# Shaping a nanobody against a BON domain-containing protein

The target is a BON domain-containing protein from Actinomycetes.

Target sequence: MTGYLIRVGGHLDDHWSARLDGFAITRQADGTSTLCGPVRDQAELHGVLAGLRDIGATLVELRRLDTDP

Starting nanobody, numbered sequentially rather than by an antibody scheme: QVQLVESGGGLVQPGGSLRLSCVASGFSSSGIPLPLMGWFRQAPGKEREGLSLITMARRAGTSYSDSVKGRFTISRDNAKNTVYLQMNSLKPEDTAVYYCVAYGLLGPDEYRYWGQGTQVTVSS

Modelled complex:
């Protein structure tokens, strides 16, 4: 179980948020959107990425959140 | 300055329950939103293990590690900037220091905050 940060180009509108349920979505001042949420395994991660692809979002950045103290 | 303070740890017998709390403070003065919080633990000589995460957005998403699913429940109170971990059916293997974590995001920057930890000891 790990947290991920996903940044996409553009601002996601509200009607796409249901496909990304469980993620916090923040529109950024630079025109990107940041998604942050828990991901249980690689299959769930790829499901989220496929959802972003399906809505035409340009993937800018994908990071696994650091767990070191 | 953002601070996380855990409480609720202690000594409990196998099969018992504990409820941990983590209060986040100082984040409004820092201007950094905290979209994701959760709990990790570390037993002596072992790697830090993620237990549960919860989103702090309007709709809460949650996840659990397989080691605690069904026994532990994460919850939150956004008005108090607090997350909780209800731990039931505790086992000696759950003995560890339990850490609250919060992830802050501001523009391209990512911030990670840990509490000081609270000891949970499960022993007969």
């Amino acid at each position: 179980m790990t947290g991920y940060l996903i940044r996409v180009g553009g601002h996601l509108d509200d009607h796409w948020s249901a496909r990304l349920d469980g993620f916090a979505i923040t529109r950024q001042a630079d025109g990107t959107s940041t998604l942050c949420g828990p991901v249980r395994d690689q299959a769930e991660l790829h499901g989220v990425l496929a959802g972003l692809r399906d809505i035409g979002a340009t993937l800018v950045e994908l990071r696994r959140l650091d767990t070191d103290p | 300055q953002v601070q996380l303070v855990e409480s609720g740890g202690g000594l409990v017998q196998p099969g018992g329950s504990l409820r941990l709390s983590c209060v986040a403070s100082g984040f409004s003065s820092s201007g950094i939103p905290l979209p994701l919080m959760g709990w990790f633990r570390q037993a002596p000589g072992k790697e830090r293990e993620g237990l549960s995460l919860i989103t702090m957005a309007r709709r809460a998403g949650t996840s659990y590690s397989d080691s605690v699913k069904g026994r532990f429940t994460i919850s939150r109170d956004n008005a108090k900037n607090t997350v909780y971990l209800q731990m039931n059916s505790l086992k000696p293997e759950d003995t560890a220091v339990y850490y609250c974590v919060a992830y802050g995001l501001l523009g391209p920057d990512e911030y990670r905050y840990w509490g000081q930890g609270t000891q949970v000891t499960v022993s007969s």

Nothing here has been measured in the lab: all structures and effects on binding are a model's predictions.

## The CDR2 and CDR3 loops

Round 1 introduces p.Thr55Leu and p.Tyr103Leu into the nanobody, and predicted affinity decreases sharply. In the starting design, CDR2's Thr55 only grazes the target around Gly22 and Pro38, while CDR3's Tyr103 rests on target Leu65 and hydrogen-bonds to the backbone of target Asp66. The variant cannot be placed reliably on the target. Leucine may be too bulky at 55 or a poor substitute for the ring at 103. The starting design remains the template, the best design so far.

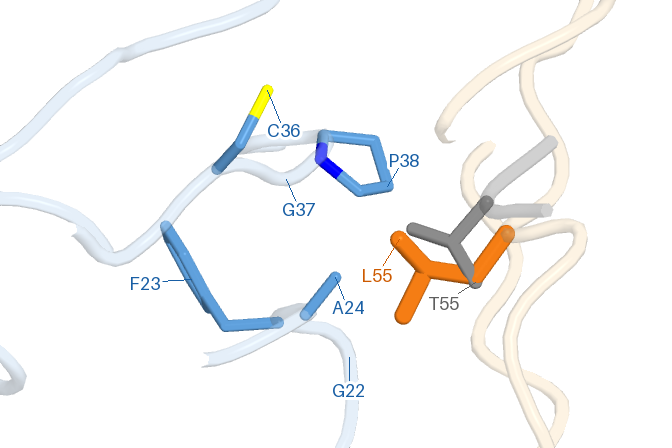
The site of p.Thr55Leu, with the old side chain in gray, the new one in orange and target residues, including Gly22 and Pro38, in blue. These views use one predicted model apiece and draw its polar contacts as dashes; the discussion ignores those that don't recur across predictions.

Round 2 combines p.Leu105Met, p.Gly107Trp and p.Glu110Trp in CDR3, leaving predicted affinity about the same. Met105 keeps target Leu5 and exchanges target Cys36 for Thr34. Trp107 lies against target Arg7, Gln28 and Asp30, replacing glycine's backbone hydrogen bonds, and Trp110 trades a salt bridge to target Arg63 for packing. The added surface may simply offset the lost polar bonds. None of these mutations is kept.

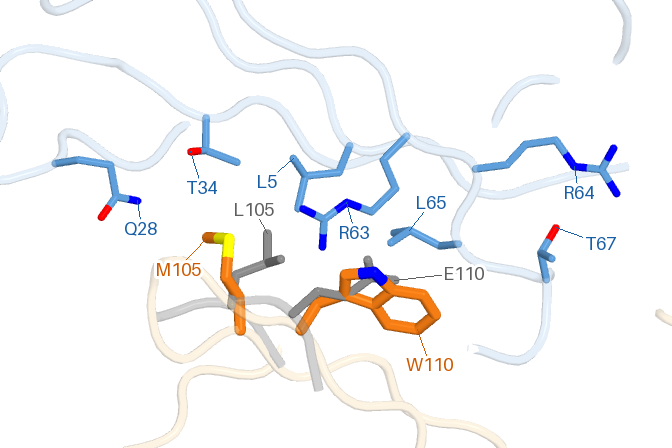
The p.Glu110Trp and p.Leu105Met mutations beside target Leu5, Thr34, Arg63 and Leu65.

In round 3, p.Thr55Ser with p.Met56Phe is computed to be strongly favorable. Ser55 hydrogen-bonds to the backbone of target Gly22, which threonine only brushed, and nearby binder Ala57 settles against that glycine too. Phe56 just reaches target Ala24, whereas methionine had no stable partner. Serine lacks threonine's methyl group and may let the loop seat more comfortably, although this round cannot divide the credit. Both mutations enter the template.

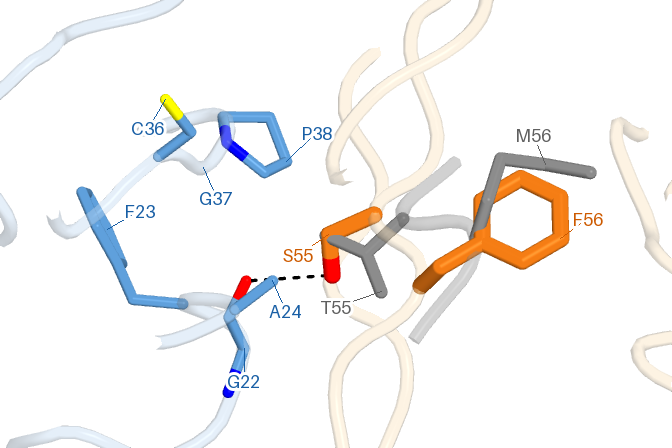
The p.Thr55Ser and p.Met56Phe mutations near target Gly22, Phe23 and Ala24.

Round 4 tries p.Gly61Pro, p.Tyr103Thr and p.Gly107Tyr, and predicted affinity decreases steeply. In the template, Gly61 skims target Gly22 and Pro38, Tyr103 leans on target Leu65, and the Gly107 backbone bonds to target Gln28. No dependable complex emerges for the variant. Replacing glycines could restrict both loops, and threonine has much less reach than tyrosine, but the cause is unresolved. The template stays.

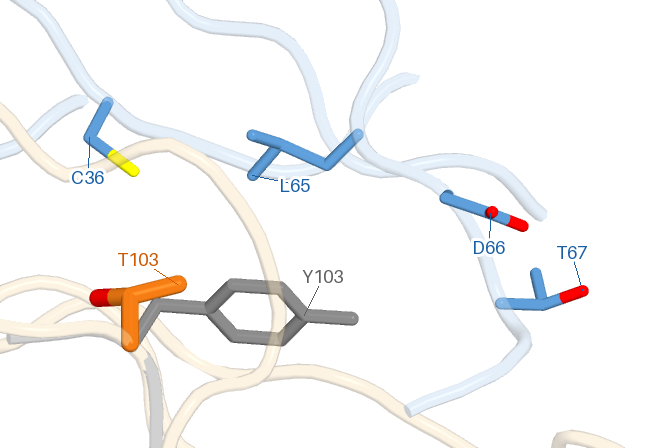
The site of p.Tyr103Thr, with target Cys36, Leu65, Asp66 and Thr67.

## Around target Cys36 and Leu65

Round 5 brings p.Pro35Leu, p.Ala57Gly and p.Glu110Tyr, a set computed to be roughly neutral. In CDR1, Leu35 contacts target Cys36 as proline did. Gly57 gives up alanine's packing along target Gly22 to Ala24, and the backbone hydrogen bond from binder Arg59 moves from target Gly22 to Asp21. Tyr110 loses the salt bridge but lies against target Leu5, Arg63 and Leu65 and bonds to the backbone of target Asp66. The set is not adopted.

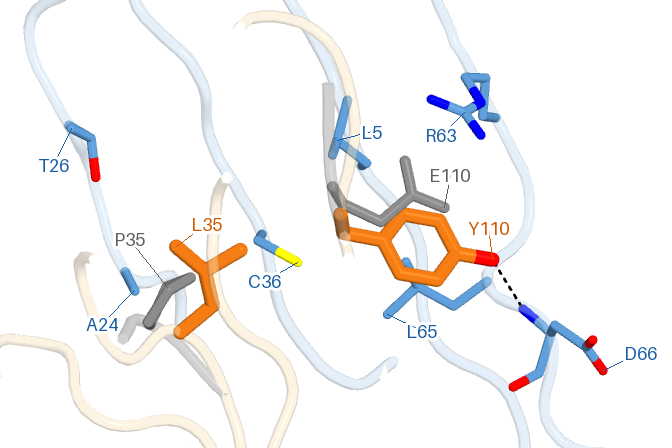
The p.Glu110Tyr and p.Pro35Leu mutations with target Leu5, Cys36, Arg63 and Leu65.

Round 6 applies only p.Pro35Leu and p.Ala57Gly, and predicted affinity decreases relative to the template. Leu35 spreads across target Ala24, Thr26 and Cys36, but Gly57 again sheds packing, and binder Arg59 loses its bond to target Gly22 without gaining the one to Asp21. The pair is dropped. Because this variant differs from the previous one only at binder position 110, tyrosine appears to suit that site better than glutamate, at least in this background.

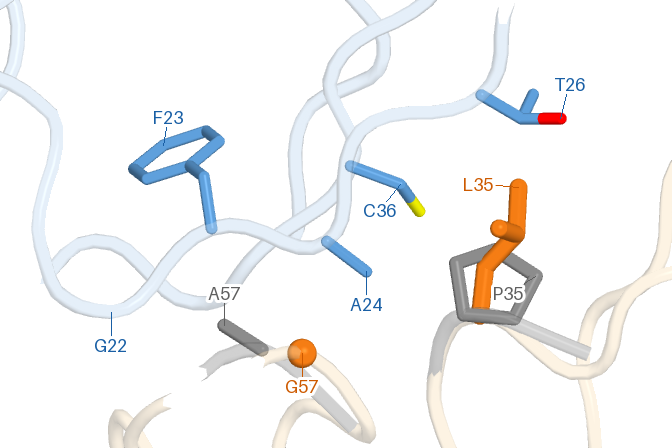
The p.Pro35Leu and p.Ala57Gly mutations alongside target Phe23, Ala24, Thr26 and Cys36.

The round 7 pair, p.Ser55Thr and p.Glu110Val, is computed to be unfavorable. Thr55 retains the hydrogen bond to target Gly22 and presses on target Gly22, Gly37 and Pro38, while binder Ala57 loses its contact with Gly22. Val110 meets target Leu5, Arg63 and Leu65 without a salt bridge. The restored methyl may shift CDR2, or valine may be too short to repay the lost charge pair. Neither is kept.

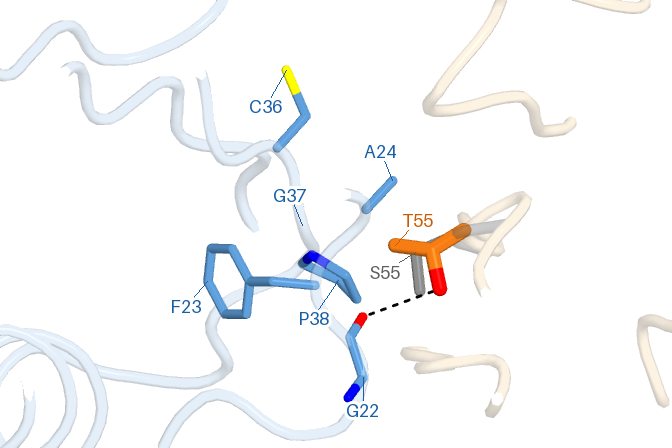
The site of p.Ser55Thr, with target Gly22, Gly37 and Pro38.

With p.Leu36Val, p.Ala57Gly and p.Glu110Leu in round 8, predicted affinity increases greatly. Val36 leaves target Gly37 for Cys36 and Leu65. Leu110 gives up the salt bridge to target Arg63, keeps target Leu5 and Leu65, and adds Cys36. CDR1 and CDR3 now converge on one nonpolar patch, which plausibly prefers hydrocarbon to a carboxylate.

Meanwhile, Gly57 makes little contact itself, but its neighbors Arg58 and Arg59 both form backbone-to-backbone hydrogen bonds with target Asp21. Glycine's flexibility may permit this, though it brought no overall gain in rounds 5 and 6. The credit belongs to the combination, and all three join the template.

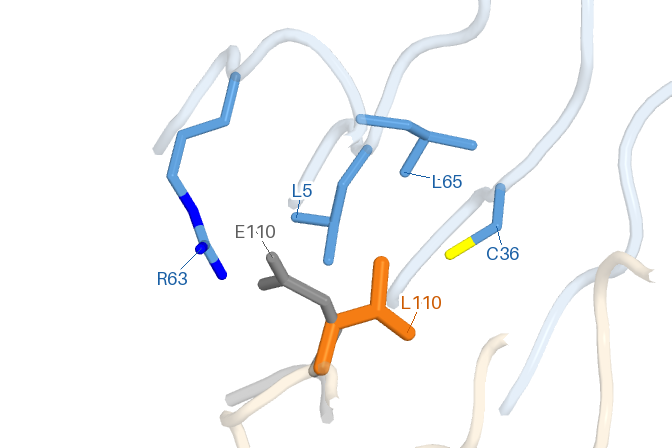
The p.Glu110Leu mutation among target Leu5, Cys36, Arg63 and Leu65.

Round 9 changes CDR1 through p.Pro33Ile and p.Pro35Gln, and predicted affinity decreases. Ile33, like proline, hardly reaches target Thr26. Gln35 keeps target Cys36, adds Ala24 and hydrogen-bonds to Thr26, so the local contacts do not explain the decline. The prolines may help by stiffening the loop, and both stay in the template.

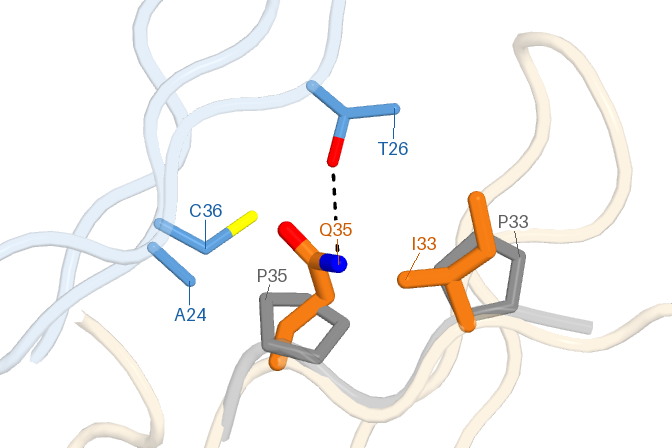
The p.Pro35Gln and p.Pro33Ile mutations near target Ala24, Thr26 and Cys36.

## The target's chain ends and the strand at Thr34

Round 10 makes p.Leu53Ile, p.Gly61Phe and p.Arg112Tyr, which together are computed to be highly unfavorable. The template's Leu53 sits against target Met1 and Pro38, with its Gly61 also near Pro38. Its Arg112 forms a salt bridge with target Asp66 and bonds to the backbone of Asp68. The variant has no trustworthy binding geometry. Losing a positive charge beside this acidic stretch could matter, as could crowding near target Pro38. All three are discarded.

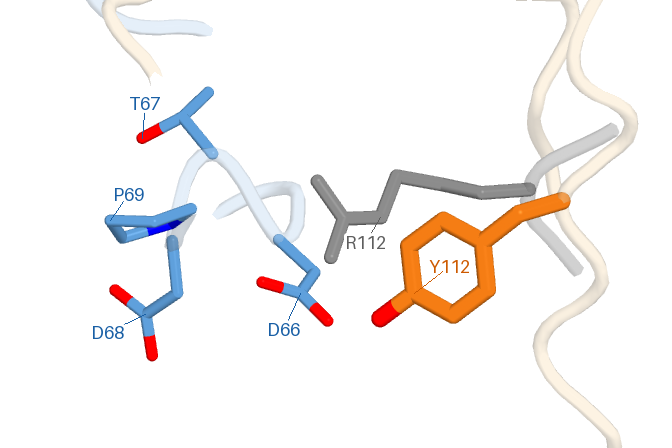
The p.Arg112Tyr mutation beside target Asp66 to Pro69, with the variant overlaid on the template's pose.

After p.Arg59Tyr, p.Thr62Arg and p.Leu105Asn in round 11, predicted affinity decreases. Tyr59 still touches target Asp21, but the backbone bonds from binder positions 58 and 59 to that residue disappear. Arg62 stays on the fringe, as threonine did. Where Leu105 rested on target Thr26 and Thr34, asparagine hydrogen-bonds to target Gln28 and Thr34. Such bonds must first repay the cost of shedding water, and they may not cover the loss in CDR2. The template is unchanged.

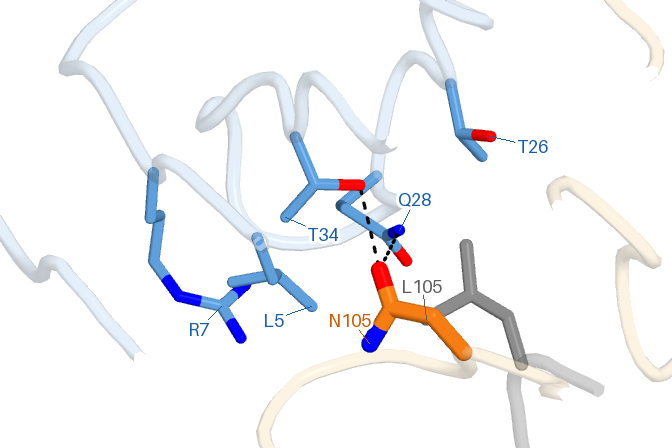
The site of p.Leu105Asn, with target Leu5, Thr26, Gln28 and Thr34.

Round 12 groups p.Ser55Thr, p.Tyr103Lys and p.Arg112Asn, giving a large decrease in predicted affinity. In the template, these three positions hydrogen-bond to the target backbone at Gly22, Asp66 and Asp68, respectively. The variant's placement is too uncertain to show what survives. Asparagine cannot reproduce arginine's salt bridge and lysine has no ring, so disruption along the target's tail is one plausible cause. Nothing carries forward.

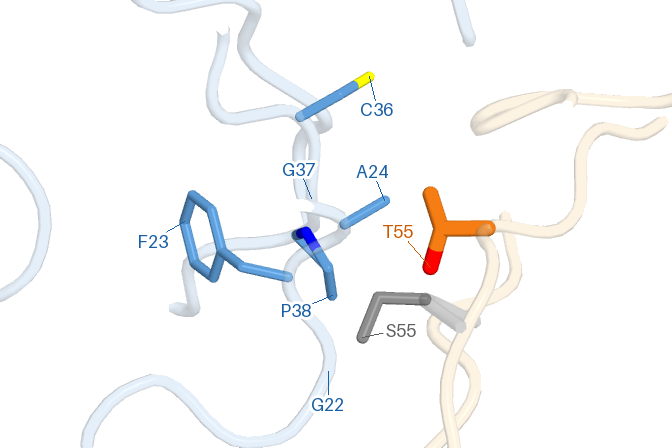
The p.Ser55Thr mutation with target Gly22 to Ala24 and Cys36 to Pro38.

## CDR1 and CDR2 near target Gly37 and Asp21

In round 13, p.Ser28Thr plus p.Val36Leu is computed to be markedly unfavorable. Binder position 28 has no lasting target contact with either side chain. Leu36 keeps target Cys36 but swaps Leu65 for Gly37, and binder Tyr103 loses its hydrogen bond to target Asp66. Position 36 is therefore the likelier cause, perhaps because the smaller valine fits better beside binder Leu110, although an indirect effect of Thr28 remains possible. The template keeps Ser28 and Val36.

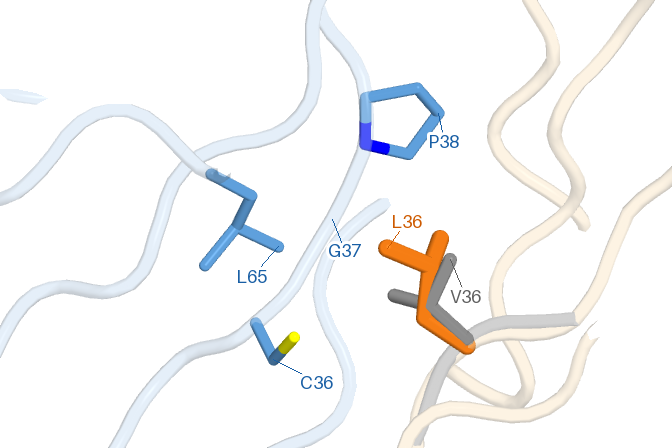
The site of p.Val36Leu, with target Cys36, Gly37, Pro38 and Leu65.

Round 14 restores three starting residues through p.Val36Leu, p.Phe56Met and p.Gly57Ala, and predicted affinity decreases sharply. Leu36 again leaves target Leu65, now lying along target Cys36 to Pro38, while binder Leu53 loses Pro38. Met56 has no stable partner, and Ala57 regains packing on target Phe23 and Ala24. The result fits a preference for valine at 36, but the CDR2 mutations may contribute too. The template stands.

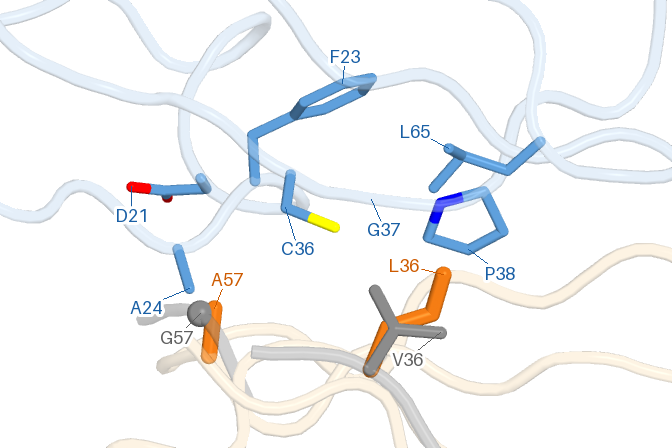
The p.Val36Leu and p.Gly57Ala mutations near target Phe23, Ala24, Cys36 and Leu65.

Round 15 tests p.Phe56Ile, p.Gly57Ala and p.Arg58Val, a combination computed to be strongly unfavorable. The template's Arg58 lies against target Trp16, bonds to the backbone of target Asp14, and holds target Asp21 through both a salt bridge and a backbone hydrogen bond. Short, uncharged Val58 keeps none of this. Ile56 only grazes target Ala24, as phenylalanine did, while Ala57 meets target Gly22 and Phe23, and binder Arg59 shifts its backbone bond from target Asp21 back to Gly22. Losing Arg58 is the most evident explanation, though it is not isolated. The set is left out.

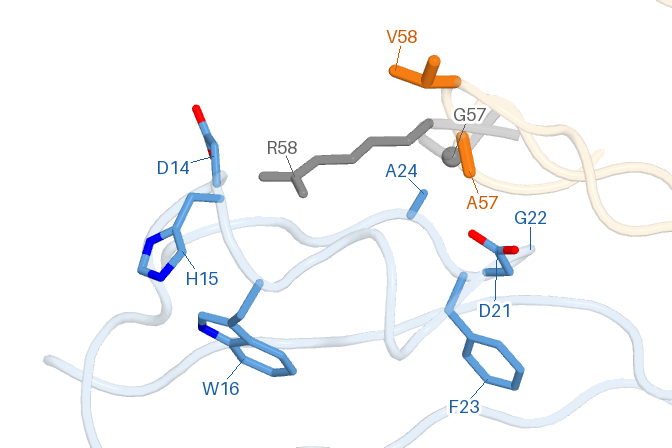
The p.Arg58Val and p.Gly57Ala mutations with target Asp14, Trp16, Asp21 and Gly22.

For p.Leu53Lys and p.Gly61Asp in round 16, predicted affinity decreases greatly. Lysine replaces a leucine nestled against nonpolar target Met1 and Pro38, and aspartate adds bulk and charge where glycine skimmed target Gly22 and Pro38. With no reliable complex to inspect, the cost of burying these charges is only a reasonable guess at the cause. The template is retained.

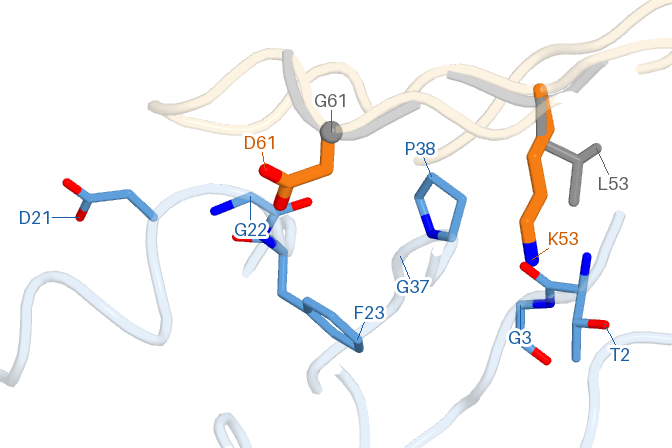
The p.Leu53Lys and p.Gly61Asp mutations near target Gly22 and Pro38, with the variant superimposed on the template's pose.

## The whole interface

The best design overall comes from round 8. It carries p.Leu36Val, p.Thr55Ser, p.Met56Phe, p.Ala57Gly and p.Glu110Leu, its complex is modelled with confidence, and its predicted affinity is far above that of the starting nanobody.

Final sequence: QVQLVESGGGLVQPGGSLRLSCVASGFSSSGIPLPVMGWFRQAPGKEREGLSLISFGRRAGTSYSDSVKGRFTISRDNAKNTVYLQMNSLKPEDTAVYYCVAYGLLGPDLYRYWGQGTQVTVSS

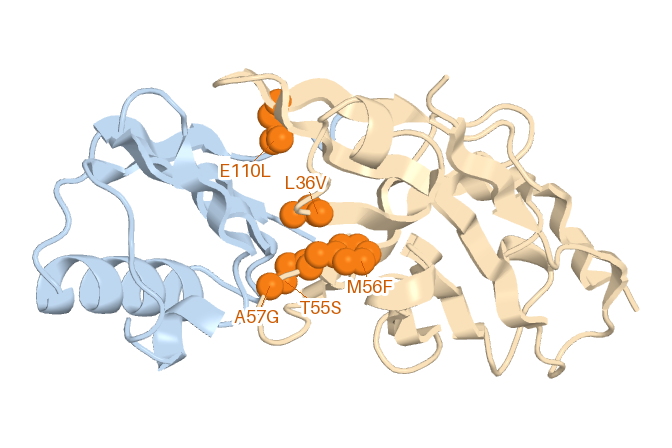
The final complex, with the target in pale blue, the binder in pale orange and the side chains that differ from the start as orange spheres.

The predictions favor a well-fitted hydrophobic cover over target Leu5, Cys36 and Leu65, supplied by binder Val36 and Leu110 with Pro35 alongside. The salt bridge to target Arg63 appears dispensable when that cover is in place. In the binder's CDR2, they favor a small hydroxyl side chain at 55 for the backbone of target Gly22, accompanied by Phe56, and a flexible Gly57 followed by arginines that engage target Asp21. Nonpolar Leu53 covers target Met1 and Pro38. In CDR3, aromatic Tyr103 and positively charged Arg112 hold the target's acidic tail at Asp66 and Asp68, while Leu105 rests on target Thr26 and Thr34.

The same predictions argue against returning to leucine at binder position 36 once Leu110 is present, removing the CDR1 prolines together, putting charge at 53 or any larger residue at 61, and replacing Arg58, Tyr103 or Arg112. These warnings come from combined mutations, so each is tentative for any single position. Across the rounds, extra bulk or a new hydrogen bond does not reliably raise predicted affinity; the favored design pairs compact nonpolar packing with hydrogen bonds to the target's backbone.